A nanobody against a secondary thiamine-phosphate synthase enzyme

A loop tryptophan stood out on the target surface, a site that also took in strands near the N terminus and the charged faces of two helices. The target was a secondary thiamine-phosphate synthase enzyme from Actinomycetota, and the binder was a nanobody of 125 residues. All structures were predicted, and each effect came from comparing computed interfaces, with nothing measured.

Target sequence: MRSVTTTVEVAAPQRYDYLDLTEELQRAIKDSGVTDGAAIVFCAHTTCALLINEWEDGAMRDFRSRMQHLVPEDVYYAHDDLDRRTQNLEESHERRNGHSHVKAMLLSASSHAIPVIAGEPAFGRWQRLILFEMDEPKERQVLFQVFGE

Starting nanobody: QVQLVESGGGVVQPGRSLRLSCAASGSLNSNYVVGWYRQAPGKQRELVASITLILDGTNYADSVKGRFTISRDNSKNTMYLQMNSLKPEDTAVYYCYAESRVRVKDTDPSDYDYWGQGTQVTVSS

Backbone model:
């Protein structure tokens, strides 16, 4: 039984940016030596999402457009109301990002468990592992934990 | 390994145009951002323009907005910088650059970032 954790860093993606992490996942599985098991992929951030879907320009433009429609940026969010908010304040918290937290909660996409079969992630033909950024540019980390035989 | 090769630099009069090209020898995945930096004598290297390889997101320095246009041709693995209304202040060595927006932690940066050797642009009367 092996367990190997890899960290992938994403350099300050712009709001509503997409990053394809599939090759990094495939490489992490290969380097782990696991042929049969699972990979956990995890985004340790509250305002980005890990998606497993098709990497196609139209679908990605549609998703971005529809998310902005469903959870508009230009409405009131209590998270952004610094006159009333008292919790989890840090000295550098200046952004209006309540919308990104709501989007992240709707997606509920902090983690996935992906089967590893014959040394590969068990993706269907069109599935890619995608990071979706919903806040402002900031360093992001994604963990891949690969375990099995 | 990817090598970047710039071309199209030269000497021009103020108000004229130049088009820079950057050809890549190899494949860059969709997570890369590509673009140009420039460095004038005695100054720090500064970003001029960049474009993402997904959905063609562009970014320009304030000093070149409206005058410069970045574009790319995937079929030729080449990107372009159209520089219009050139000013003496645009005189610099222009470097083509490609940077991966995704990196595995604790890996050598040289595995992800590529630089061209630079091409001189001189704007003088």

Residues are numbered sequentially along each chain, without an antibody numbering scheme. In the starting model, the nanobody's third binding loop, CDR3, paired its backbone with a target strand at Thr7, Glu9 and Ala11. CDR1 and CDR2 both touched the target's tryptophan, Trp55. Each round altered the running best, initially this starting design.

Round 1. V102F enlarged a CDR3 valine that nestled against target Leu19, Leu21 and Glu24. Our model estimated that the substitution greatly diminished binding, and Val102 was kept. The variant could not be placed reliably on the target. The largely nonpolar patch probably had room for a valine but too little for a phenyl ring, especially with the neighboring backbone held by strand pairing.

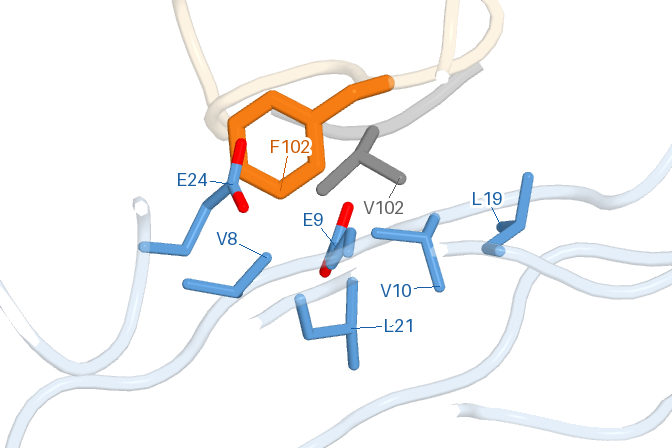
V102F beside target Val10, Leu19, Leu21 and Glu24, with the old side chain in gray, the new one in orange and target residues in blue. Only one of the repeated predictions is pictured each time, with dashes for its possible hydrogen bonds; only those that persist from model to model count as bonds in the text.

Round 2. N31Q+L55V altered two loops. In CDR1, Asn31 lay against target Leu19 and Asp20 and hydrogen-bonded to the Asp20 backbone; in CDR2, Leu55 touched target Tyr18, Asp57 and Arg61. Predicted affinity for the variant fell sharply, and both substitutions were discarded. No dependable pose emerged. Glutamine may have carried its amide past the backbone partner, or valine may have fallen short of leucine's contacts, but the two effects could not be separated.

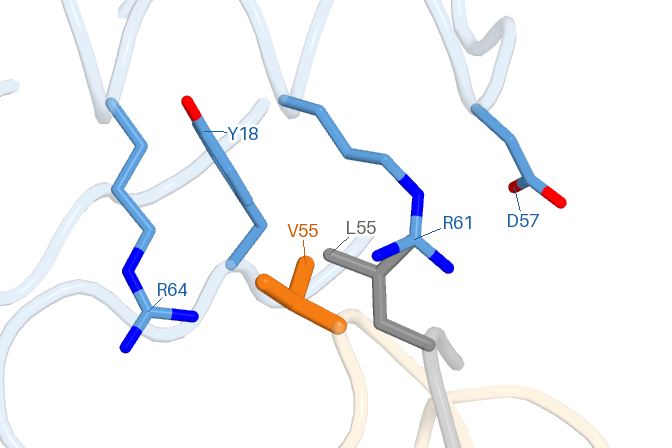
L55V with target Tyr18, Asp57, Arg61 and Arg64.

Round 3. N31Q+I54L combined the same lengthening of Asn31 with a change to CDR2 Ile54, which rested on target Trp55 and Met60. In the prediction, the pair appeared highly detrimental to binding, so the starting design stood. Again the binder's position was uncertain. Suspicion fell on N31Q, which this round shared with the previous one, although moving the side-chain branch at position 54 could also have spoiled the fit.

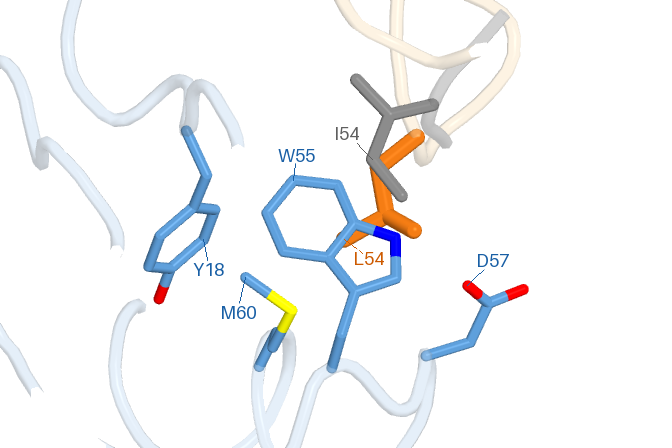
I54L with target Tyr18, Trp55, Asp57 and Met60.

Round 4. T107R replaced a CDR3 threonine that had no consistent contact with the target. Versus the running best, the variant was predicted to bind better, and it was carried forward. Arg107 lay against target Arg27, bringing like charges close together. Arginines can stack through their flat guanidinium groups and long stems, so the added contact plausibly outweighed the repulsion.

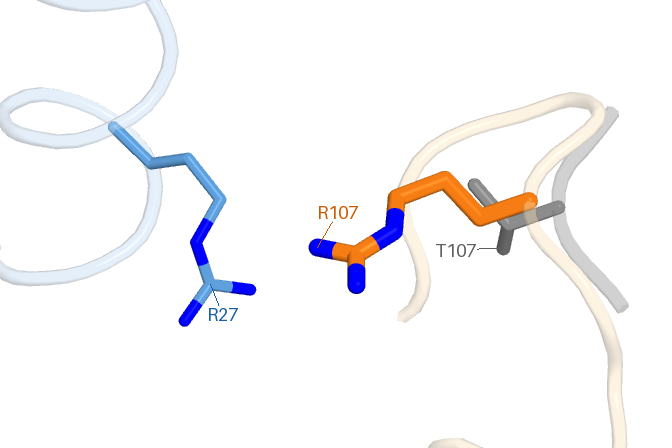
T107R with target Arg27.

Round 5. R103G removed the side chain of a CDR3 arginine whose backbone paired with that of target Glu9. Predicted affinity was compromised, and Arg103 stayed. Gly103 kept the backbone hydrogen bond, so the contacts did not explain the loss. One possibility is that glycine, being flexible and a poor strand former, made the paired conformation more costly to adopt.

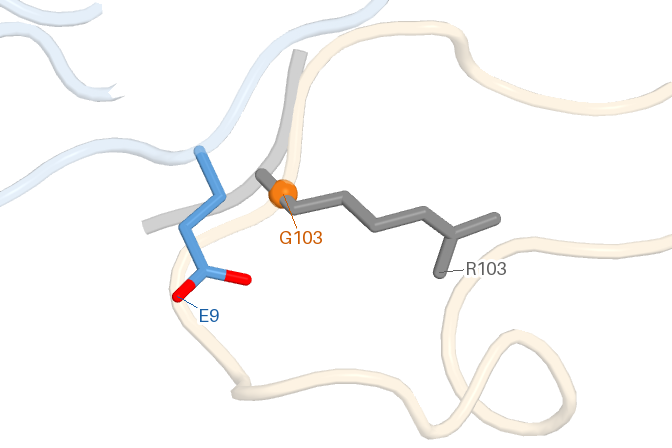
R103G with target Glu9.

Round 6. R101I changed a CDR3 arginine that, in the running best, hydrogen-bonded to the backbone of target Ala11 through both its main chain and its side chain. It also touched target Ala11, Pro13 and Leu19. Taken on its own, the substitution appeared to disfavor binding strongly in the model, and it was dropped. With no trustworthy pose, the cause remained uncertain. Isoleucine could not supply the side-chain hydrogen bond, and its branch close to the backbone may have crowded the end of the strand pairing.

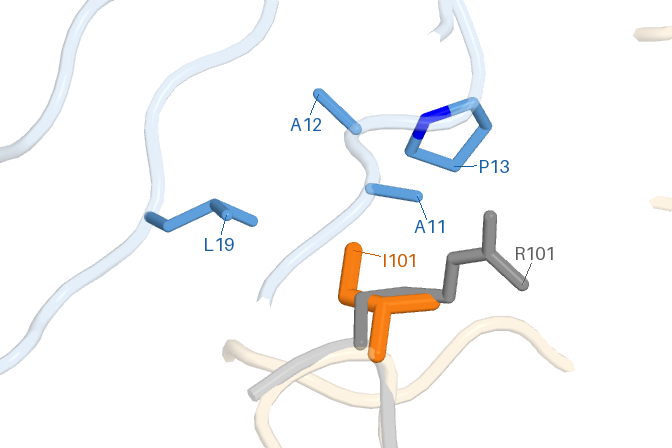
R101I with target Ala11, Ala12, Pro13 and Leu19.

Round 7. S30T+G57I added bulk at CDR1 Ser30, which touched and hydrogen-bonded to target Trp55, and at CDR2 Gly57, which only grazed target Gln14. Our model estimated that the pair weakened binding severely, and neither substitution was kept. Thr30 still touched Trp55 but lacked the hydrogen bond, while Ile57 leaned on Gln14. Binder Leu55 also exchanged its contact with target Asp57 for one with Arg64. The missing bond, or a shift of CDR2 around the branched, nonpolar isoleucine, could have accounted for the loss.

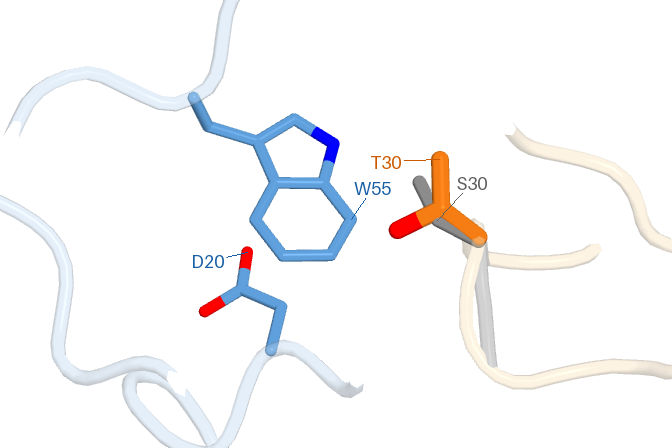
S30T with target Asp20 and Trp55.

Round 8. N31Y+V104I put a ring in place of Asn31, the partner of target Leu19 and Asp20, and enlarged CDR3 Val104, which brushed target Thr6, Thr7, Val8 and Glu24. Predicted affinity dropped steeply, leaving the running best unchanged. The model found no convincing arrangement for the complex. Tyrosine was unlikely to reproduce asparagine's short reach to the target backbone, though crowding by Ile104 could not be excluded.

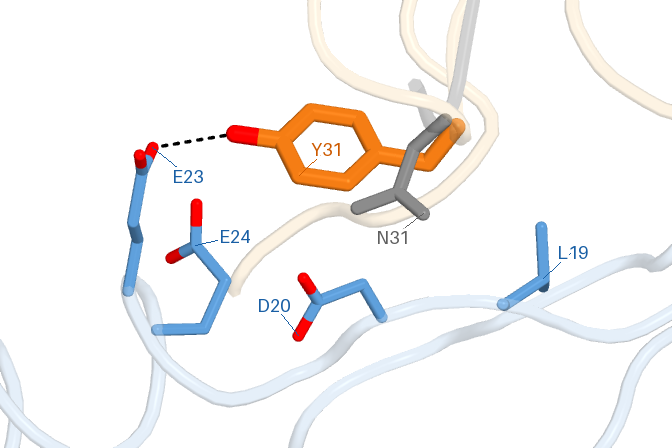
N31Y with target Leu19, Asp20, Glu23 and Glu24.

Round 9. R101P+R107W replaced two CDR3 arginines, the first in contact with target Ala11, Pro13 and Leu19 and the second with target Arg27. The pair appeared beneficial to predicted binding, and the variant became the running best. Pro101 retained the Leu19 contact and the backbone bond to Ala11, presumably through its carbonyl, since proline has no amide hydrogen. Trp107 spread over target Glu24 and Arg27, and binder Val104 settled against target Val8 and Glu24. Proline may have stiffened the loop in a way isoleucine could not, while tryptophan offered Arg27 a broad face without charge repulsion. Neither substitution could be credited alone.

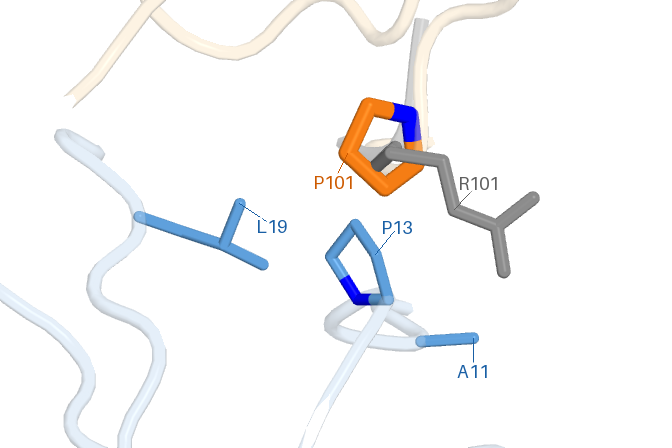
R101P with target Ala11, Pro13 and Leu19.

Round 10. V33F+W107Y changed CDR1 Val33, which sat against target Pro13, and the tryptophan covering target Glu24 and Arg27. Versus the running best, the variant was expected to bind far worse, and it was set aside. Phe33 still met Pro13. Tyr107 touched Arg27 and hydrogen-bonded to it and to target Asp31, but no longer covered Glu24, and binder Val104 lost its hold on target Val8. The new polar bonds, competing with water, may not have repaid the lost packing, or the bulkier Phe33 may have displaced the binder.

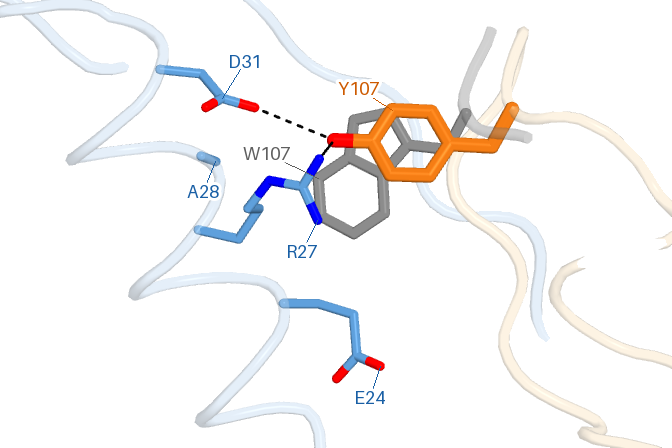
W107Y with target Glu24, Arg27, Ala28 and Asp31.

Round 11. L55V, this time alone, shortened the CDR2 leucine that lay among target Tyr18, Asp57 and Arg61 and whose backbone hydrogen-bonded to Arg61. Computed affinity was compromised, so Leu55 remained. Val55 made only glancing contact with target Asp17 and Arg64, and binder Thr58 lost its backbone hydrogen bond to target Gln14. Leucine's reach therefore seemed to help seat the surrounding loop.

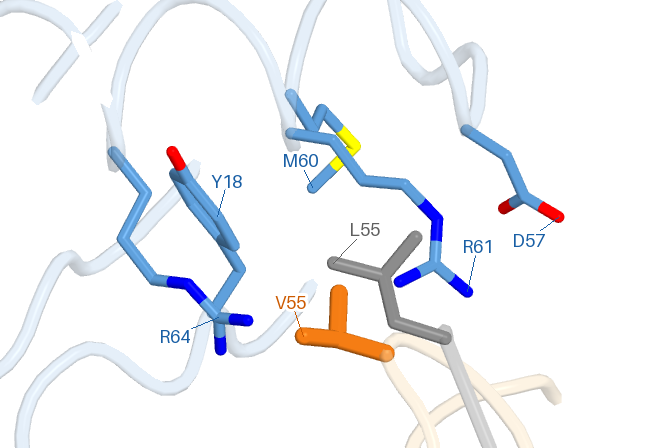
L55V with target Tyr18, Asp57, Met60, Arg61 and Arg64.

Round 12. I54A+G57R trimmed the CDR2 isoleucine resting on target Trp55 and Met60 and gave a long side chain to the glycine near target Gln14. Taken together, the substitutions appeared to favor binding in the model, and both entered the running best. Ala54 kept the Trp55 contact but gave up Met60. Arg57 formed a salt bridge with target Asp17 and hydrogen bonds to target Gln14 and the backbone of Arg15 and Tyr16. It also lay against target Arg64 despite their like charges. This polar network, which isoleucine could not have made in round 7, was the likelier source of the gain, although it was never tested apart from I54A.

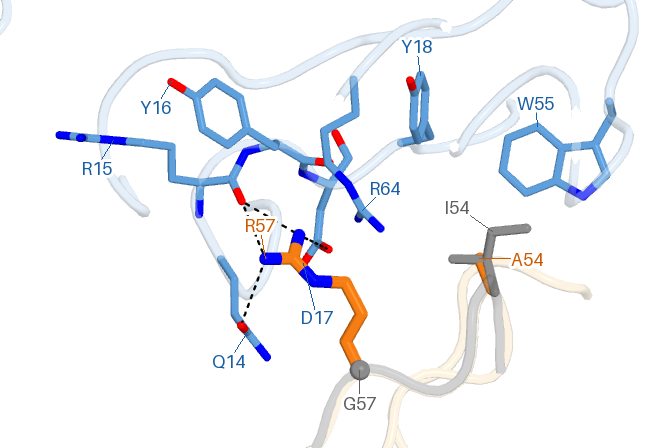
I54A+G57R with target Gln14, Arg15, Tyr16, Asp17, Trp55 and Arg64.

Round 13. N59S shortened a CDR2 asparagine that scarcely reached target Gln14. Our model estimated that binding was essentially unchanged, and Asn59 was retained. Ser59 was similarly peripheral, which probably explained the tolerance. A hydrogen bond from the binder's Leu55 backbone to target Arg61 appeared without evident benefit.

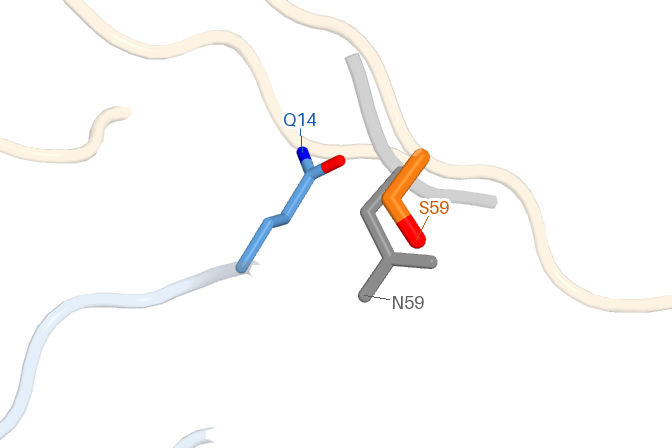
N59S with target Gln14.

Round 14. V33L+K105S altered the CDR1 valine beside target Pro13 and a CDR3 lysine that both lay against target Thr7 and paired with its backbone. Predicted affinity fell by a wide margin, and the pair was rejected. The complex was too uncertain for contacts to be read. As in round 10, a larger residue at position 33 may have fitted poorly, but serine could also have loosened the end of the strand pairing.

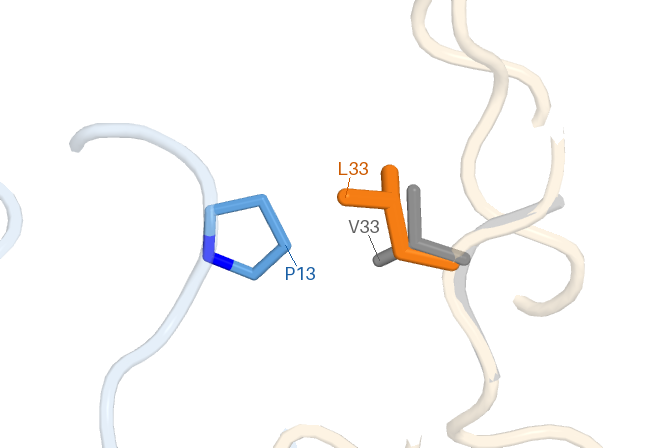
V33L, overlaid on the earlier design's pose, with target Pro13.

Round 15. S30W+N31I placed hydrophobic side chains at CDR1 Ser30, next to target Trp55, and Asn31, next to target Leu19 and Asp20. The pair appeared very detrimental to modelled binding and was not adopted. No reliable pose was obtained. Isoleucine could not make asparagine's hydrogen bond to the Asp20 backbone, and tryptophan may have been too large for the space that serine occupied.

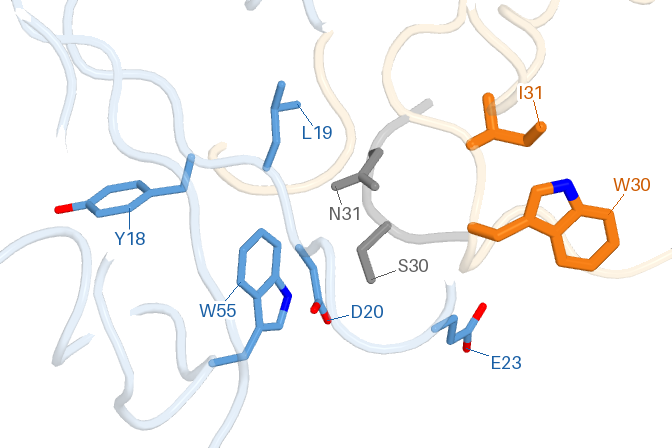
S30W+N31I, overlaid on the earlier design's pose, with target Tyr18, Leu19, Asp20, Glu23 and Trp55.

Round 16. N29K introduced a positive charge at a CDR1 asparagine that lightly touched target Glu23. Versus the running best, the variant was predicted to bind about equally well, and Asn29 was kept. Lys29 formed a salt bridge with Glu23. At the edge of an interface, such a bridge may only just repay the cost of shedding water and ordering a flexible side chain.

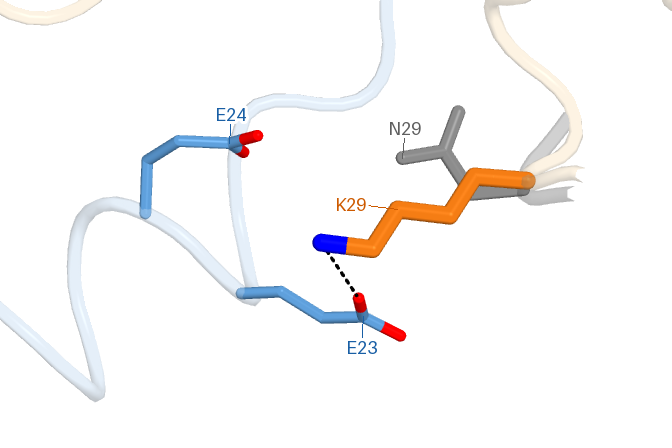
N29K with target Glu23 and Glu24.

The best design overall came from round 12 and differed from the start by I54A+G57R+R101P+T107W. Its interface was modelled with confidence, and it was predicted to bind far better than the starting nanobody.

Final nanobody: QVQLVESGGGVVQPGRSLRLSCAASGSLNSNYVVGWYRQAPGKQRELVASITLALDRTNYADSVKGRFTISRDNSKNTMYLQMNSLKPEDTAVYYCYAESPVRVKDWDPSDYDYWGQGTQVTVSS

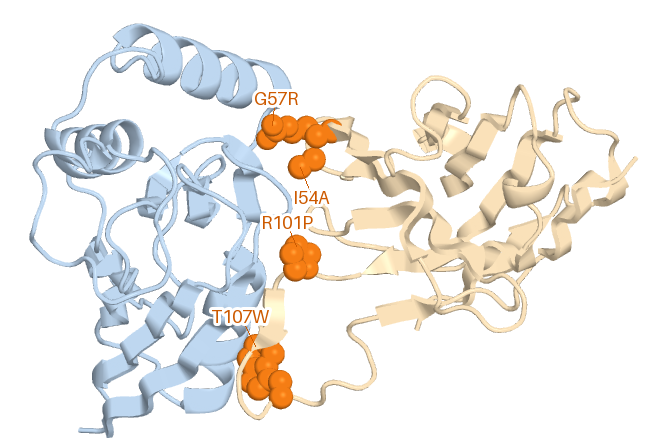
The final complex, with the target in pale blue, the binder in pale orange and the side chains that differ from the start as orange spheres.

The predictions favored a binder whose CDR3 paired with target Ala11, Glu9 and Thr7 through the backbone at positions 101, 103 and 105. Along that stretch they preferred a compact valine at 102 and arginine over glycine at 103, with proline at 101 accompanied by a broad tryptophan at 107 over target Glu24 and Arg27. In CDR2 they favored leucine's reach at 55, and a small residue at 54 together with an arginine at 57 that engaged target Gln14 through Asp17. In CDR1 they favored keeping a small serine against target Trp55, an asparagine bonded to the target's Asp20 backbone and a valine against target Pro13.

The clearest things to avoid were phenylalanine at binder position 102, isoleucine at 101, glycine at 103 and valine at 55. Larger residues at 30, 31 and 33 also fared badly, though they were only tried in paired substitutions. The changes at peripheral positions 29 and 59 made little predicted difference, even when one added a salt bridge.